# Shaping a nanobody against a Roizmanbacteria endonuclease

Our target was an endonuclease from Candidatus Roizmanbacteria, possibly a single domain of it: MHYFYILRCSGNSLYCGQTTSIGRRIKEHNEDPKKSARYTWGRRPVRLVYFEEYKTLSDVLKRELEVKSWTKKKKELLVESWKAGKK

Our starting binder was this nanobody: QVQLQESGGGLVAAGGSLRLSCAASGNFRRIAITGWYRQAPGKERELVASIFYFGTTYYADSVKGRFTISRDNAKNTVYLAMASLKPEDTAVYYCAARLLERGPGGRTVPRPDAYWGQGTQVTVSS

Modelled complex:
């Protein structure tokens, strides 16, 4: 499985990525300076706020590119619609 | 169809502990995220803690260090361990969950609607 994901960073910004293992990747972002992203390393701690599953790398990459092109407001709407207990 | 059943509420003295349970039953593929909310009289419902299927957690600042959320995947149950309880924690506690469903293009996405339990009362006496 391939996962598209969104992280909440410490400055309240959002980071989008893709991975085959969400648990490993979140740990890498927070704890491993070599495997983290530059953006998230400087904005730790980061936490998962949204994810989707895909069967293929091609489809998850398309989704990642799509969401990365969105405004922060549009990304925030997606994240808010996802929260447990919202609406 | 999913049903969420909370249990474990009750009356406890300040400084005490309780563990709430949220058991999920019904026909579903996977729960993506479970959250605990609380509502005190005269106040808005607030998110207290949440846990993703993968184990990543979130806590409101007001409960950090005192509350612990956990998940037992085999039982489809999420727990909220509450320690060092204060009178301010008095509220009805609700669990809520969002399910994943199979979407177009072979992807799995969150359902638009959350499912709610009926709530369980927690009362902390001073």
């Amino acid at each position: 499985m391939h996962y598209f994901y969104i992280l909440r960073c410490s400055g309240n910004s959002l980071y989008c990525g893709q991975t085959t293992s969400i648990g490993r990747r979140i740990k890498e972002h927070n704890e491993d300076p070599k495997k983290s992203a530059r953006y998230t390393w400087g904005r730790r701690p980061v936490r998962l706020v949204y994810f989707e599953e895909y069967k293929t790398l091609s489809d998850v990459l398309k989704r990642e590119l799509e969401v990365k092109s969105w405004t922060k407001k549009k990304k925030e709407l997606l994240v808010e619609s996802w929260k447990a207990g919202k609406k | 169809q999913v049903q969420l059943q909370e249990s474990g509420g009750g009356l406890v003295a300040a400084g005490g502990s309780l563990r709430l349970s949220c058991a999920a039953s019904g026909n579903f593929r996977r729960i993506a995220i479970t959250g605990w909310y609380r509502q005190a009289p005269g106040k808005e419902r607030e998110l207290v803690a949440s846990i993703f299927y993968f184990g990543t957690t979130y806590y409101a600042d007001s409960v950090k260090g005192r509350f612990t959320i956990s998940r037992d995947n085999a039982k489809n149950t999420v727990y909220l361990a509450m320690a060092s309880l204060k009178p301010e924690d008095t509220a009805v506690y609700y669990c809520a969950a969002r399910l994943l469903e199979r979407g177009p293009g072979g992807r799995t996405v969150p359902r638009p609607d959350a499912y709610w339990g009926q709530g369980t009362q927690v009362t902390v006496s001073s």

The site spanned target strands bearing Leu48, Phe51 and Glu53, a helix bearing Ile22 and Ile26, and a loop around Trp82. Numbering ran sequentially along each chain, without an antibody scheme. Nothing was measured in a laboratory; every structure and binding outcome was computed.

## 1. Positions 52 and 100

We began with the binder mutations phenylalanine 52 to tryptophan in CDR2 and leucine 100 to tryptophan in CDR3. Both original residues touched target Phe51 and Trp82; the phenylalanine also reached Leu48 and Val49. For this variant, predicted binding strength shrank. No reliable pose emerged, perhaps because of the added bulk.

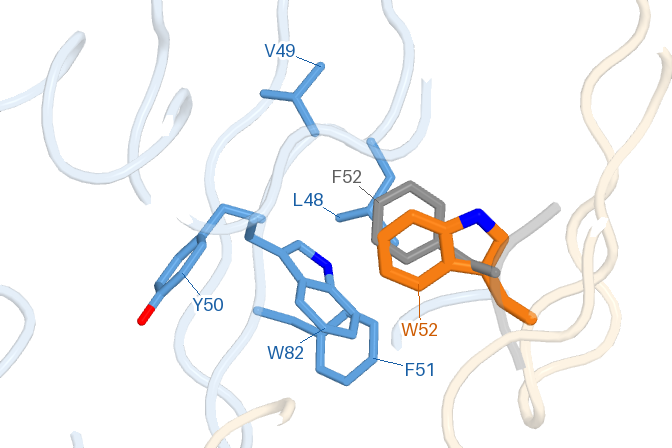
Phenylalanine 52 (gray) to tryptophan (orange), with target residues including Leu48, Phe51 and Trp82 (blue). Throughout, dashed lines are the polar contacts of just the one model drawn; the text goes by what most predictions agree on, which may be fewer bonds.

## 2. Position 52

Next came phenylalanine 52 to leucine alone, on that same hydrophobic patch. The consequence was that predicted binding worsened. The pose was uncertain, and the loss suggested that hydrophobicity alone was insufficient.

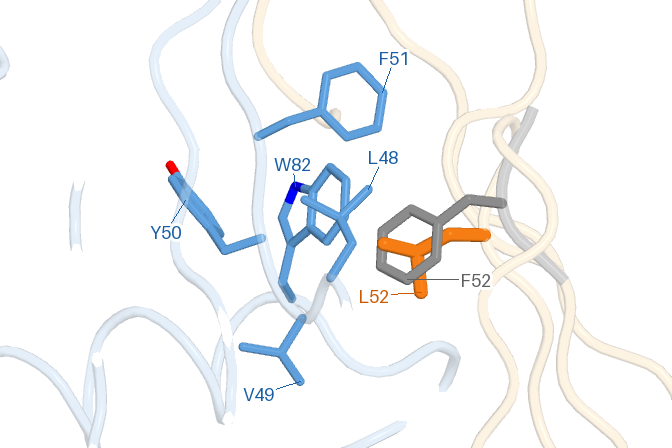
Phenylalanine 52 to leucine, with target Leu48, Phe51 and Trp82.

## 3. Positions 35 and 98

This design paired glycine 35 to threonine in CDR1 with arginine 98 to asparagine in CDR3. The glycine grazed target Ala84; the arginine hydrogen-bonded to the target backbone from Ser81 to Lys83. So, variant versus running best: the variant was predicted to bind tighter, and both mutations were kept.

Binder Thr35 brushed target Trp82, while Asn98 retained the packing and backbone bond there. The framework gained contacts with target Lys86 and Lys87. That loop may have fitted better, though neither mutation could be credited alone.

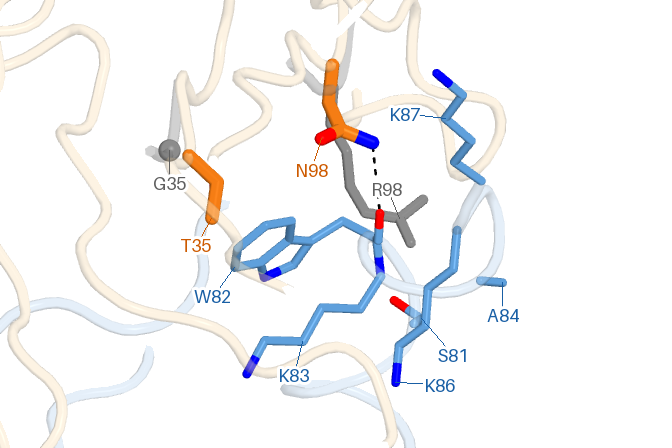
Arginine 98 to asparagine and glycine 35 to threonine, with target Trp82, Lys83 and Ala84.

## 4. Positions 52 and 54

Phenylalanine 52 to methionine came with phenylalanine 54 to isoleucine. Both CDR2 rings touched target Phe51, the second also meeting Tyr3 and Ile22. The substitutions sharply reduced predicted affinity. No convincing pose remained; flat rings probably suited this surface better.

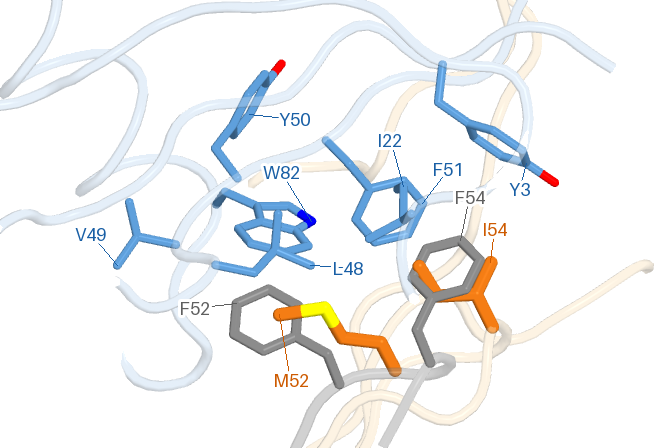
Phenylalanine 52 to methionine and phenylalanine 54 to isoleucine, with target Ile22, Leu48 and Phe51.

## 5. Positions 35 and 110

Then came threonine 35 to glycine, a reversal, with proline 110 to methionine in CDR3. The threonine skimmed target Trp82, and the proline rested on Phe51. The pair was strongly unfavorable for predicted binding. The binder could not be placed reliably, possibly because both loops became more flexible.

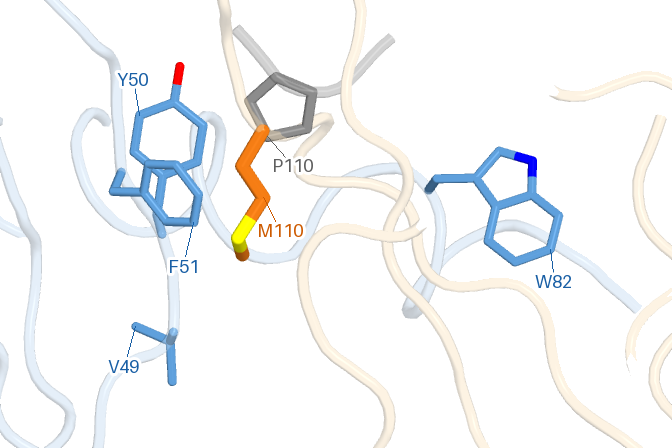
Proline 110 to methionine, with target Tyr50, Phe51 and Trp82.

## 6. Position 52

Phenylalanine 52 to asparagine replaced the ring lying against target Leu48, Val49 and Phe51. The computed outcome, against the running best, was a large loss. The pose shifted, the asparagine met target Trp82 instead, and binder Asn98 lost its hydrogen bond. A small amide presumably covered the hydrophobic patch poorly.

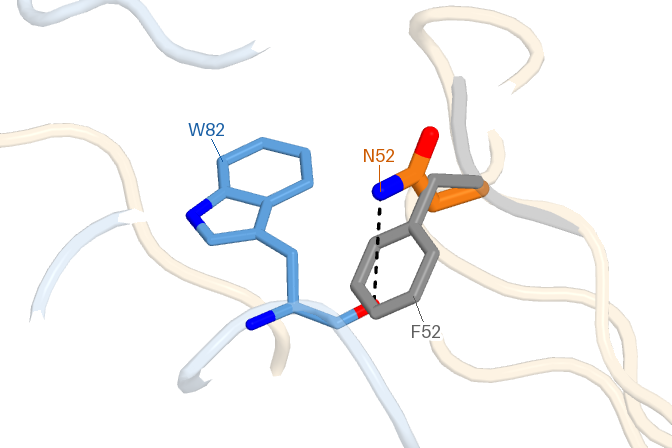
Phenylalanine 52 to asparagine, with target Trp82 and the old binder laid onto the new pose.

## 7. Position 54

What about phenylalanine 54 to leucine, where the ring met target Tyr3, Ile22 and Phe51? For this variant, predicted binding strength fell steeply. No dependable pose was found, and the ring's broad face seemed to matter here too.

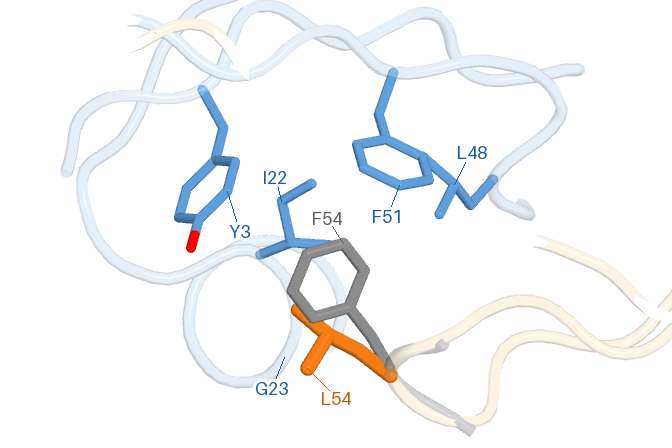
Phenylalanine 54 to leucine, laid onto the earlier pose, with target Tyr3, Ile22 and Phe51.

## 8. Positions 52 and 108

Phenylalanine 52 to tyrosine, on the target's Leu48 patch, accompanied threonine 108 to valine, where CDR3 paired backbones with target Glu53. Predicted binding roughly held, and the running best stayed. Although the pose shifted, tyrosine still touched target Leu48 and Phe51, and valine kept the backbone bond. Preserving the ring and that bond may have sufficed.

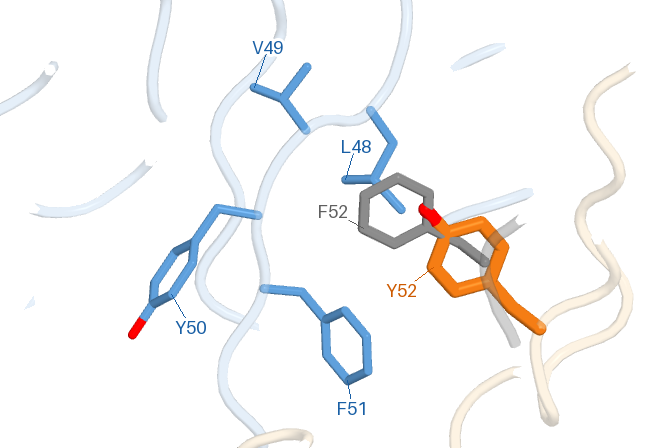
Phenylalanine 52 to tyrosine, with target Leu48 through Phe51.

## 9. Position 109

Valine 109 to leucine lengthened a CDR3 side chain lying against target Glu52. Versus the running best, it was predicted to bind more weakly. Leucine kept that contact while others were gained and lost elsewhere, leaving no clear explanation.

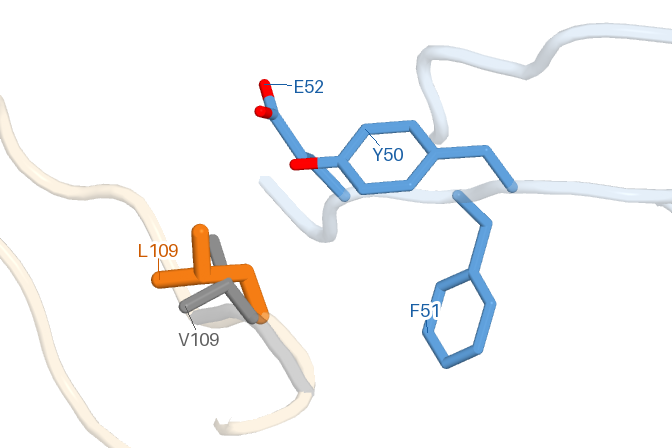
Valine 109 to leucine, with target Tyr50, Phe51 and Glu52.

## 10. Position 110

Proline 110 to leucine changed a residue resting on target Phe51. The substitution greatly reduced predicted affinity. The pose was unresolved, as in the methionine design, suggesting that proline's rigidity helped shape CDR3.

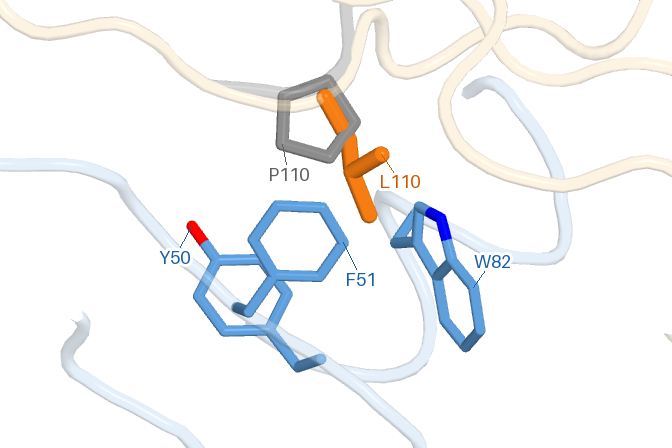
Proline 110 to leucine, with target Tyr50, Phe51 and Trp82.

## 11. Position 50

Serine 50 to isoleucine altered a CDR2 residue just within reach of target Trp82. It was highly unfavorable for modelled binding. No trustworthy pose emerged; perhaps there was little room for a branched side chain.

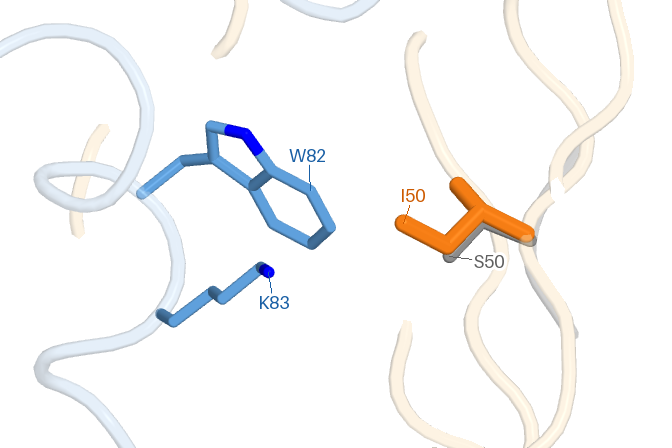
Serine 50 to isoleucine, laid onto the earlier pose, with target Trp82 and Lys83.

## 12. Positions 33 and 35

In CDR1, isoleucine 33 to proline joined threonine 35 to leucine. The isoleucine leaned on target Trp82, which the threonine only grazed. The predicted outcome was a heavy loss. The pose was uncertain; proline may have distorted the loop, or leucine crowded it.

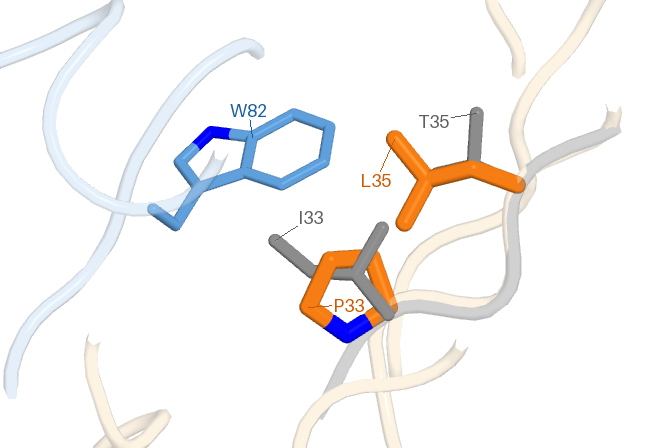
Threonine 35 to leucine and isoleucine 33 to proline, laid onto the earlier pose, with target Trp82.

## 13. Positions 56 and 107

Next were threonine 56 to arginine in CDR2 and arginine 107 to lysine in CDR3. The threonine brushed target Ile26 and Leu48; the arginine formed a salt bridge with target Glu52, touched Tyr54 and lay near the like-charged Arg63. For this variant, expected binding strength dropped sharply. No reliable pose survived, possibly because of charge beside hydrophobic residues, or lysine's shorter reach.

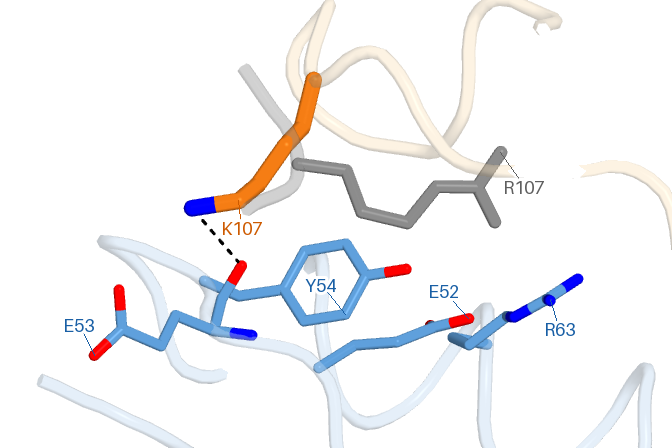
Arginine 107 to lysine, with target Glu52, Tyr54 and Arg63.

## 14. Position 52

Phenylalanine 52 to leucine returned, now in a binder carrying Thr35 and Asn98, where the ring touched target Leu48, Val49 and Phe51. Here, predicted binding worsened greatly. The pose was again unresolved, so the ring apparently still mattered.

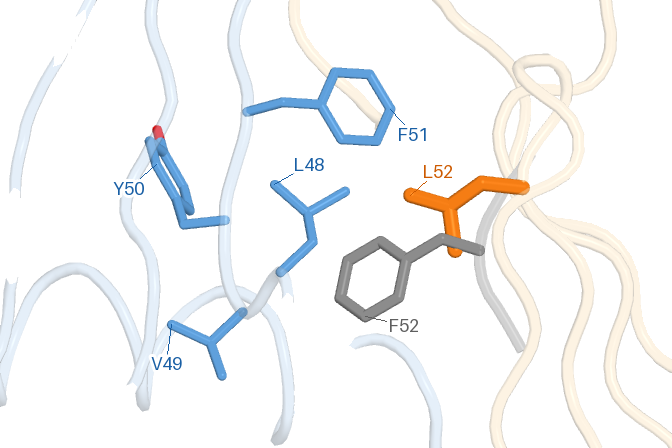
Phenylalanine 52 to leucine, with target Leu48 through Phe51.

## 15. Position 56

Threonine 56 to valine swapped a hydroxyl for a methyl at the fringe of target Ile26 and Leu48. So, against the running best, the variant was predicted to bind tighter, and it was carried forward.

Valine nestled against both residues and target Ile22, while binder Tyr53 gained packing with target Phe51 and a hydrogen bond to Glu53. A nonpolar group of similar size probably suited this hydrophobic corner.

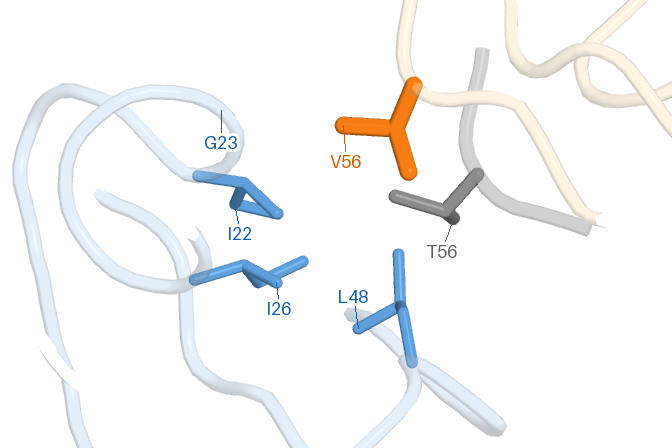
Threonine 56 to valine, with target Ile22, Ile26 and Leu48.

## 16. Positions 52 and 114

Phenylalanine 52 to methionine came with alanine 114 to tyrosine in CDR3. The ring now touched target Leu48, Phe51 and Trp82, and the alanine touched Ala84. The substitutions reduced predicted affinity. Methionine kept the ring's partners, but tyrosine only skimmed target Lys83 and Ala84, and binder Asn98 lost its hydrogen bond. Either mutation could have been responsible.

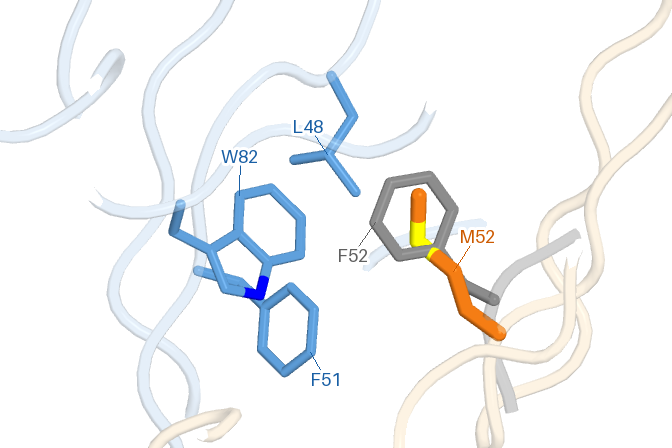
Phenylalanine 52 to methionine, with target Leu48, Phe51 and Trp82.

## 17. Positions 30 and 112

Arginine 30 to glutamine in CDR1 accompanied proline 112 to serine in CDR3. The arginine formed a salt bridge with target Glu53; the proline grazed Ser81 through Lys83. The pair was unfavorable for predicted binding. Glutamine found no steady partner, serine made only glancing contact, and binder Asn98 lost its hydrogen bond. Lost charge or a looser loop might have explained it.

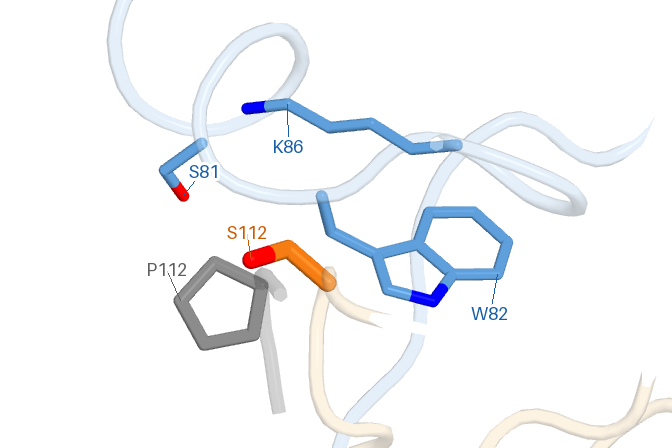
Proline 112 to serine, with target Ser81, Trp82 and Lys86.

## 18. Positions 54 and 112

Phenylalanine 54 to tryptophan was paired with proline 112 to alanine. The ring lay against target Ile22, Leu48 and Phe51, while the proline brushed the Trp82 loop. The computed outcome was a large loss. With no credible pose, both crowding and added flexibility remained plausible.

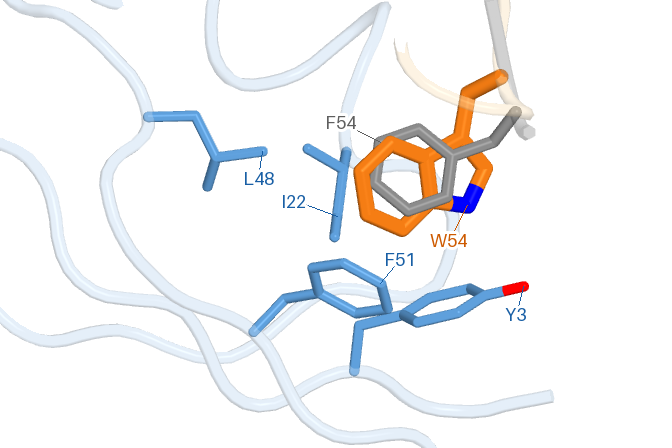
Phenylalanine 54 to tryptophan, with target Tyr3, Ile22, Leu48 and Phe51.

## 19. Positions 58 and 108

Tyrosine 58 to proline in CDR2 came with threonine 108 to serine. The tyrosine touched target Arg47, and the threonine paired backbones with Glu53. For this variant, predicted binding strength grew, and both mutations were kept.

Both contacts persisted, and serine also packed against target Glu53. Binder Tyr53 gained a hydrogen bond to target Tyr3 and framework Leu47 reached target Lys83, although binder Arg30 lost its salt bridge. The interface may have settled more favorably, through either mutation or both.

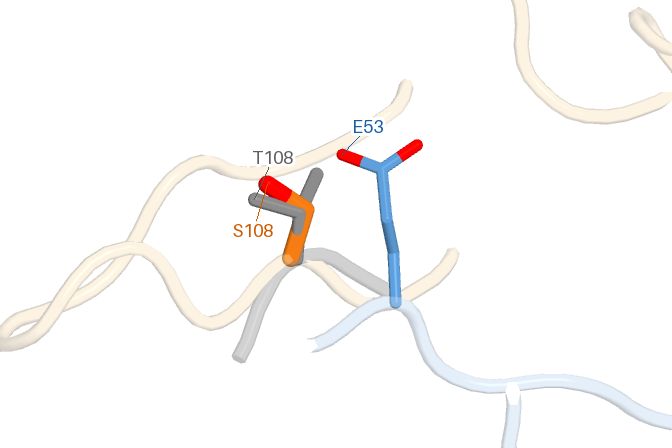
Threonine 108 to serine, with target Glu53.

## What this target wanted

Design 19 was the overall best, with a confidently modelled interface and far better predicted binding than the start: QVQLQESGGGLVAAGGSLRLSCAASGNFRRIAITTWYRQAPGKERELVASIFYFGVTPYADSVKGRFTISRDNAKNTVYLAMASLKPEDTAVYYCAANLLERGPGGRSVPRPDAYWGQGTQVTVSS

It carried glycine 35 to threonine, threonine 56 to valine, tyrosine 58 to proline, arginine 98 to asparagine and threonine 108 to serine.

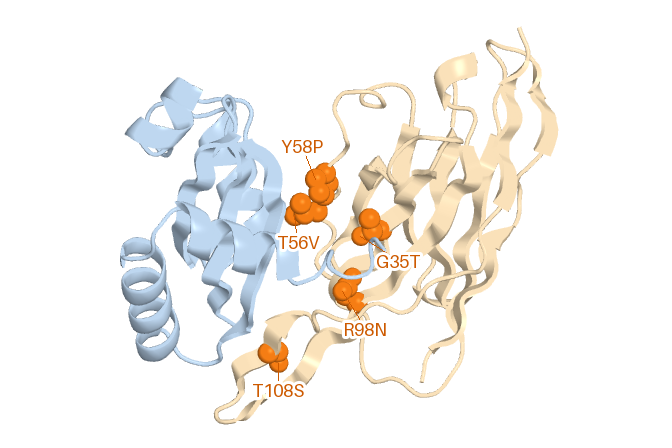
The final complex, with the target pale blue, the binder pale orange and side chains differing from the start as orange spheres.

The predictions favored hydrophobic cover over target Ile22, Ile26, Leu48 and Phe51, supplied by binder Phe52, Phe54 and a compact Val56. Tyrosine appeared tolerable at binder position 52. In CDR3, they favored a rigid Pro110 against target Phe51, valine over leucine at 109, and a small residue at 108 pairing backbones with target Glu53. Binder Arg107 supplied a salt bridge to target Glu52, while binder Ile33 and Asn98 held target Trp82, though none of these was mutated alone.

The predictions argued against losing either CDR2 phenylalanine ring, replacing binder Pro110 or putting bulk at binder Ser50. Less certainly, because the mutations came in pairs, they disfavored tryptophan at binder positions 52 and 54 and arginine at 56.